# A nanobody against an Acidianus DUF4898 protein, change by change

Our target is a DUF4898 domain-containing protein from Acidianus, possibly just one domain of it: MVYAVVTLIENCGKIKKVPPSLITNYEKFLNFFLPKNLQSLTVILPYEMMDESEKIREAVMKARPSCVVKILVDKDSKEIVFCL

Our binder starts as this nanobody: EVQLVESGGGLVQPGGSLTLSCAASGFISSVYYSAWYRQAPGKKRELVAAIRSDGSTLYMDSVKGRFTISRDNAKNSVYLQMNSLRAEDTAVYYCARLGLGYYSEFSWGQGTLVTVSS

This is the structural model for those sequences.
């Protein structure tokens, strides 16, 4: 599990870590934050946010309809990790 | 290592103006996302304005038309021009920065207090 997450991060283009407390509106934030022509996104959530995974997936799909989205959960992370 | 220092806060009357500045020092790299957040007493920190590396901007509805975020890449500085200030704008204002490189995390300053009072 930890090895797989590290391997995924090492293979992505850019890694951005964002504290969850800074996002009060996922849809508005992601629409602004994500590159406009993004084709692929992996989001790694802290464990305490795993119930929010579908809400976040929907927000990404609304902001970037053509993007392939993968949501992972990491028990050791305190921040949301965006692999762009 | 990036260090962020906010300045320009103070006491101002309703309807007044202030310009906040955020200077970055230390290891200076290209910026993906710069923003101003604010935190009023007893409230959660909220986004006020943001600017991306491509120059696009985002404002919270309550400050649109009154506040302007801008950036000077040569000075590694971000500004917030605040006009038509209201009592509800009273808060500590924080500059936040996220780098453009392969790996980046948010950096924060200590904050600068803005008080809008008669």

Residues are numbered sequentially along each chain, without an antibody numbering scheme. Nobody has measured binding here; every structure and effect comes from computational prediction.

Let's look at the site. The target offers a lysine-rich strand, G13 to V18, and the binder's CDR3 lies along it, backbone to backbone. It also offers a hydrophobic helical patch of L22, F29, F32 and F33, covered largely by the binder's CDR1, CDR2 and framework. Watch the numbering: F32 and F33 belong to the target, Y32 and Y33 to the binder.

Each mutant is made from the best binder so far, the working design, and compared with it.

## The phenylalanine patch and the loops around it

We begin with L98D+Y102F. Binder L98 rests against target K16 and F33. Binder Y102 touches target G13 and I15 and hydrogen-bonds to the backbones of I9 and I15. The pair is predicted to impair binding severely, leaving no reliable pose to inspect. A carboxylate beside a phenyl ring may be costly, but the tyrosine hydroxyl goes too, so we cannot assign blame.

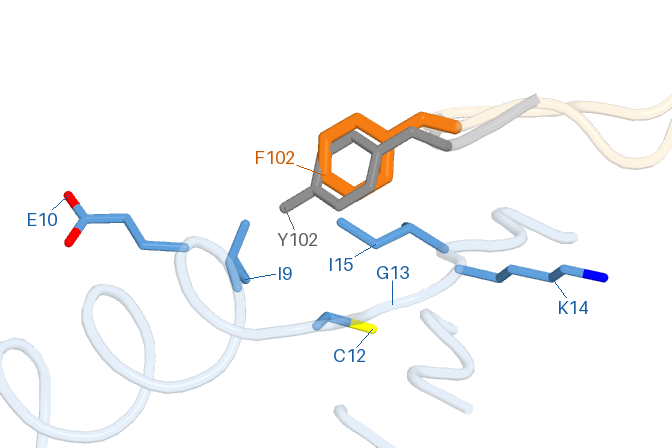
Y102F beside target I9, E10 and C12 to I15, with the old side chain gray, the new one orange and target residues blue. Only one of the repeated predictions is pictured each time, with dashes for its possible hydrogen bonds; the text follows the consensus of the predictions, so the two can differ.

Next is R52K+T57K. Binder R52 leans on target F32 and hydrogen-bonds to the backbones of F32 and L34, close to the target's positive K36 and R64. Binder T57 only grazes F32. The predicted effect is positive, and both changes enter the working design. K52 keeps the hydrogen bonds, adds contact with target F33 and no longer sits near those like charges, while K57 stays peripheral. Reduced repulsion is a plausible reason, although neither change is tested alone.

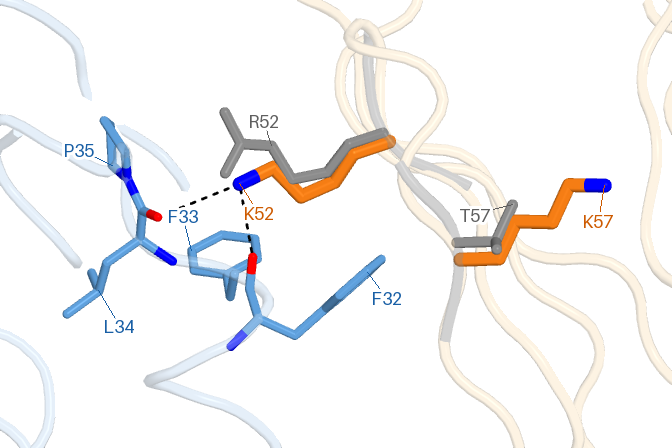
R52K+T57K with target F32, F33, L34 and P35.

Now take Y32A+L58F. Binder Y32 lies against target F33 and hydrogen-bonds to its backbone; binder L58 touches target K28 and F32. This mutant is predicted to be very harmful, and its placement is uncertain. Alanine may leave F33 uncovered, phenylalanine may crowd F32, or both.

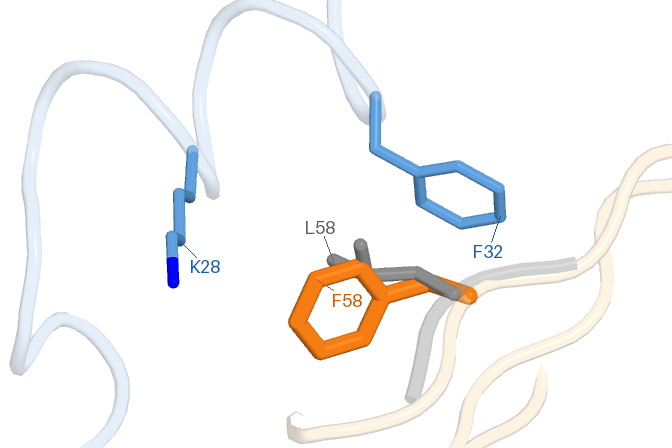
L58F with target K28 and F32.

What about A50K+L100Q? Binder A50 sits against target F32, while L100 uses its backbone to hydrogen-bond with target K14 and K16. The predicted effect is strongly negative, with no dependable complex. We might suspect the long, charged lysine in a space that held a methyl group, though the pairing leaves that unproven.

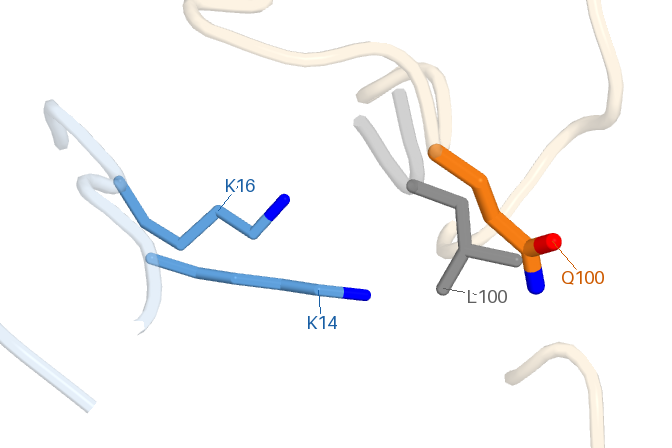
L100Q laid onto the earlier design's pose, with target K14 and K16.

In K52W+S104Q, we replace the lysine that contacts target F32, F33 and L34, and a serine that hydrogen-bonds to target K16 and pairs with the backbones of I15 and K17. Together they are predicted to impair binding greatly. No trustworthy pose emerges. Both side chains grow where the binder approaches target backbone, so crowding is a reasonable guess.

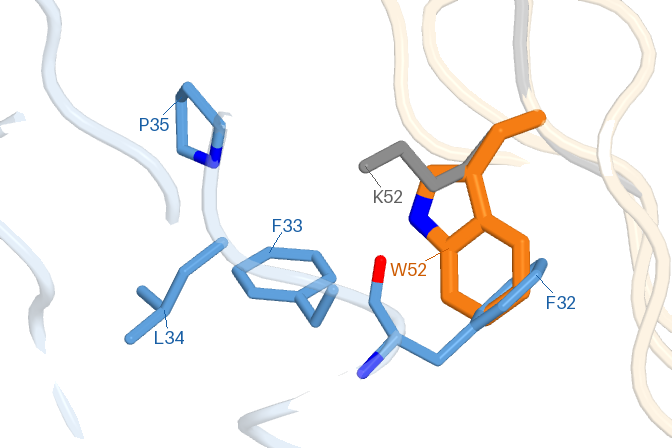
K52W laid onto the earlier design's pose, with target F32 to P35.

L58V+L100Q shortens the leucine on target K28 and F32, and again alters the one whose backbone meets target K14 and K16. It is predicted to be harmful. Q100 preserves the backbone bonds, and binder E105 gains a salt bridge to target K17, but V58 no longer reaches K28. Thinner packing may contribute. Because L100Q permits a pose here, our suspicion of A50K grows.

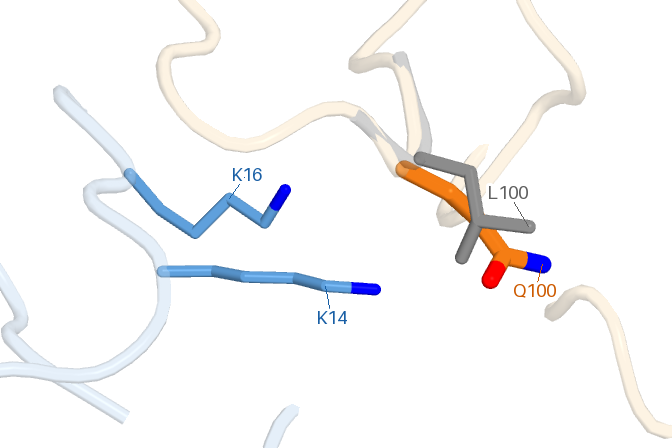
L100Q with target K14 and K16.

Here is a single change, L98R, at the leucine touching target K16 and F33. Its predicted effect is large and negative, and the binder cannot be placed with confidence. Arginine presumably brings excess bulk and a positive charge next to a lysine. Recalling L98D, we can infer that this spot prefers a nonpolar side chain.

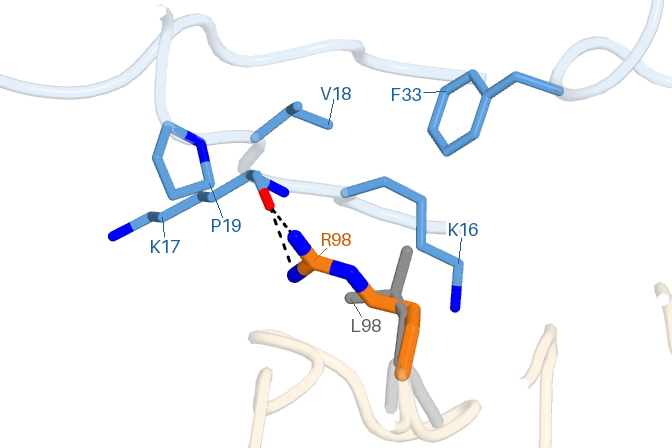
L98R with target K16 to P19 and F33.

Y32R+L100W replaces the tyrosine on target F33 and the leucine bonded through its backbone to target K14 and K16. This is predicted to impair binding. Neither new residue holds a consistent contact. Binder K52 also loses its bond to target L34, L98 its packing on F33, and G101 its bond to K16, although binder W108 gains a hydrogen bond to target S21. The interface seems to loosen well beyond the changed positions.

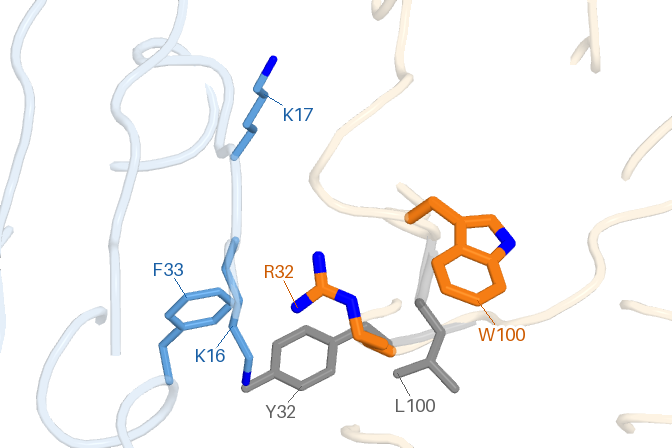
Y32R+L100W, with the old binder laid onto the new pose and target K16, K17 and F33 drawn.

Back in CDR2, K52W+L58W alters residues that share target F32, with K52 also reaching F33 and L34, and L58 reaching K28. The combination is predicted to be highly harmful and gives no credible pose. There may be too little room around F32 for such large rings. Both mutants carrying K52W fare badly, though it never appears alone.

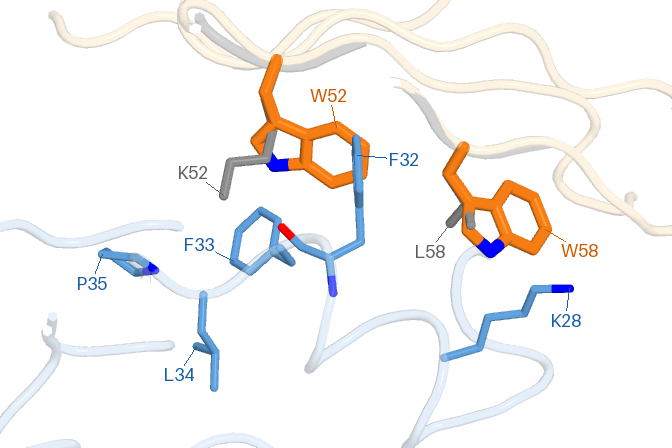
K52W+L58W laid onto the earlier design's pose, with target K28 and F32 to P35.

## CDR3 along the target strand

Consider A50E+Y102W. Binder A50 touches target F32; Y102 lies along target G13, K14 and I15, bonding to the backbones of I9 and I15. We get a strongly negative predicted effect and no pose we can interpret. As with A50K, a larger, charged residue against F32 could be responsible, but the tryptophan may contribute.

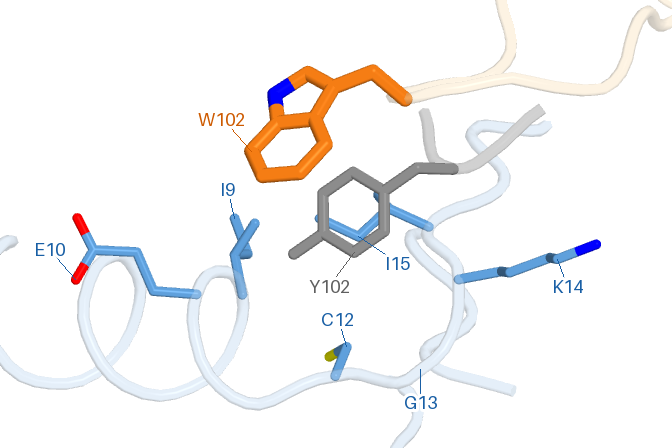
Y102W laid onto the earlier design's pose, with target I9, E10 and C12 to I15.

Y102P removes that same ring from target G13 to I15, along with the hydroxyl near I9. It is predicted to be harmless but no improvement, so the working design keeps tyrosine. Proline retains only the backbone hydrogen bond with target I15. Perhaps the main chain matters most here, or proline's rigidity offsets the lost contacts.

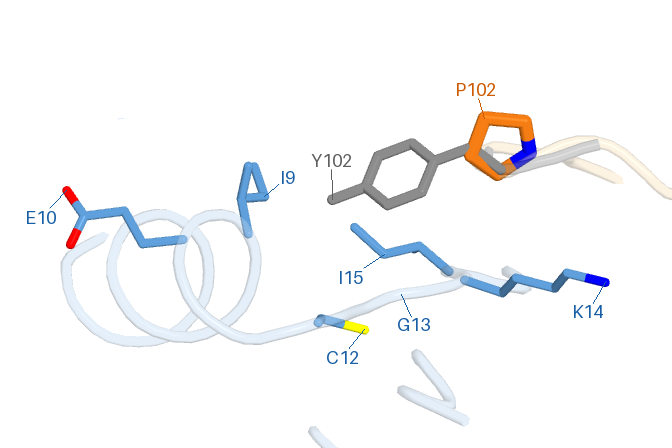
Y102P with target I9, E10 and C12 to I15.

Now L100D, at the leucine that meets target K14 and K16 only through its backbone. This change is predicted to improve binding, and we carry it forward. D100 keeps the backbone bond to K14 and forms salt bridges with K14 and K16, while binder Y32 picks up contact with K16. The likely reason is charge complementarity: a side chain that made no contact now pairs with the target's lysines.

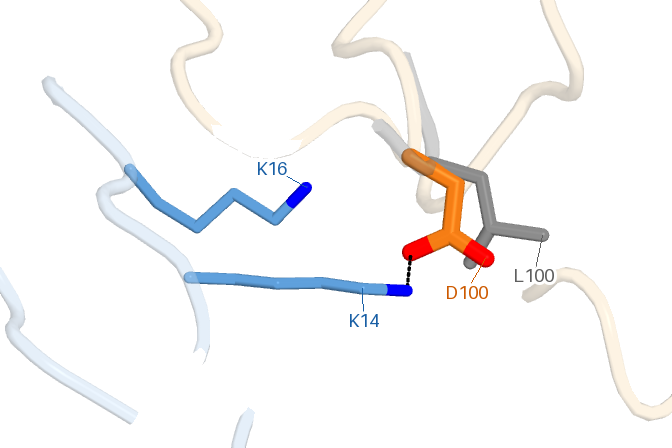
L100D with target K14 and K16.

## The end of the strand and the helical patch

In Y32E+F106M, the old tyrosine touches target K16 and F33 and bonds to the F33 backbone, while the old phenylalanine covers target V18, P19 and L22. The predicted effect is sharply negative. E32 forms a salt bridge with K16 but leaves F33; M106 gains a backbone bond with target K17 but leaves V18. Binder K52 loses its contacts with target F33 and L34, and D100 its bridge to K14, despite added packing by binder Y102 and W108. A new salt bridge apparently cannot repay these losses.

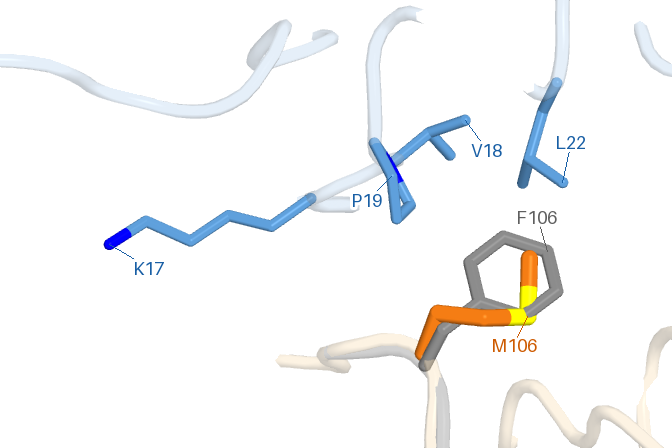
F106M with target K17, V18, P19 and L22.

S104A+F106V changes that same phenylalanine on target V18, P19 and L22, plus the serine bonded to target K16 and the I15 and K17 backbones. This mutant is predicted to be helpful and becomes the working design. A104 gives up the K16 bond but keeps the backbone pairing. V106 retains the hydrophobic contacts and adds a backbone bond with K17, and binder Y33 now reaches target L22. Valine favors strands and may extend the pairing while, unlike methionine, staying on V18.

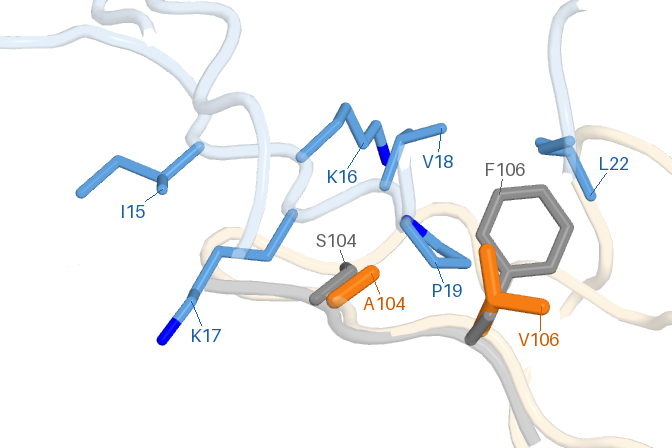
S104A+F106V with target I15 to P19 and L22.

A104S puts serine back where alanine pairs with target I15 and K17. The predicted effect is neutral, and alanine stays. Serine makes the same backbone bonds without recovering its bond to K16. Since either residue serves, the preceding gain probably belongs to F106V.

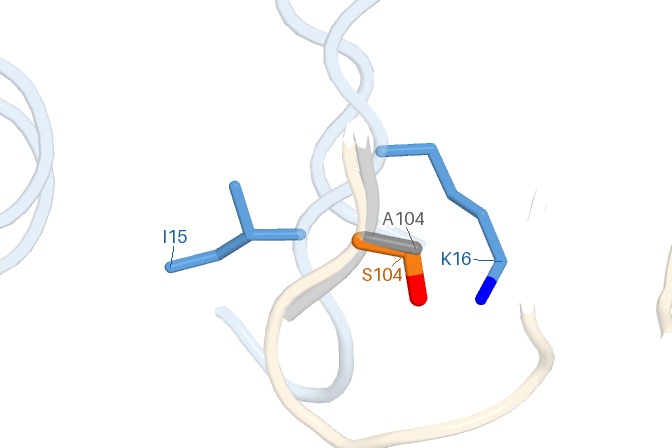
A104S with target I15 and K16.

Take Y32H+L58I. Binder Y32 lies on target F33 and bonds to its backbone, and L58 at this point touches only target F32. These changes are predicted to impair binding substantially. Yet H32 and I58 keep those contacts. Elsewhere, binder Y33 loses target F33, and the backbone of binder Y59 gains a hydrogen bond to target K28. Disturbed aromatic packing may matter, but the contacts do not really explain so large a drop.

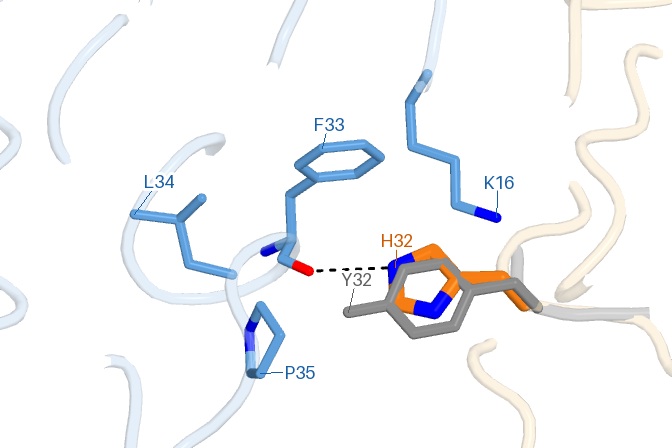
Y32H with target K16, F33, L34 and P35.

## The whole interface

The best design overall carries R52K+T57K+L100D+S104A+F106V. Its interface is confidently modelled, and the set is predicted to improve binding greatly over the start.

Here is its sequence: EVQLVESGGGLVQPGGSLTLSCAASGFISSVYYSAWYRQAPGKKRELVAAIKSDGSKLYMDSVKGRFTISRDNAKNSVYLQMNSLRAEDTAVYYCARLGDGYYAEVSWGQGTLVTVSS

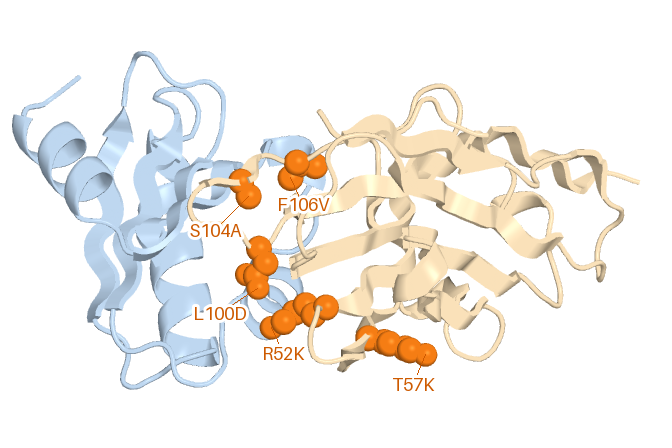
The final complex, with the target pale blue, the binder pale orange and side chains that differ from the start as orange spheres.

So what does this target want? Over its F32 and F33, the predictions favor a close, largely nonpolar fit from the binder: tyrosines at 32 and 33, a small alanine at 50, and leucines at 58 and 98. At the rim they favor lysine at 52, introduced together with K57, to reach the target backbone. Binder D61 pairs with target K28, and Y37 and W108 cover L22, although these, like Y33, are never varied.

Along the target strand, the predictions favor backbone pairing through binder positions 102, 104 and 106, with aspartate at 100 for target K14 and K16 and a compact valine at 106. Position 102 accepts tyrosine or proline, and 104 alanine or serine.

They argue against charge at binder position 98, most clearly arginine. With less certainty, because those changes come in pairs, they also disfavor large charged residues at 50, tryptophan at 52, and replacing Y32 or L58, even with something similar.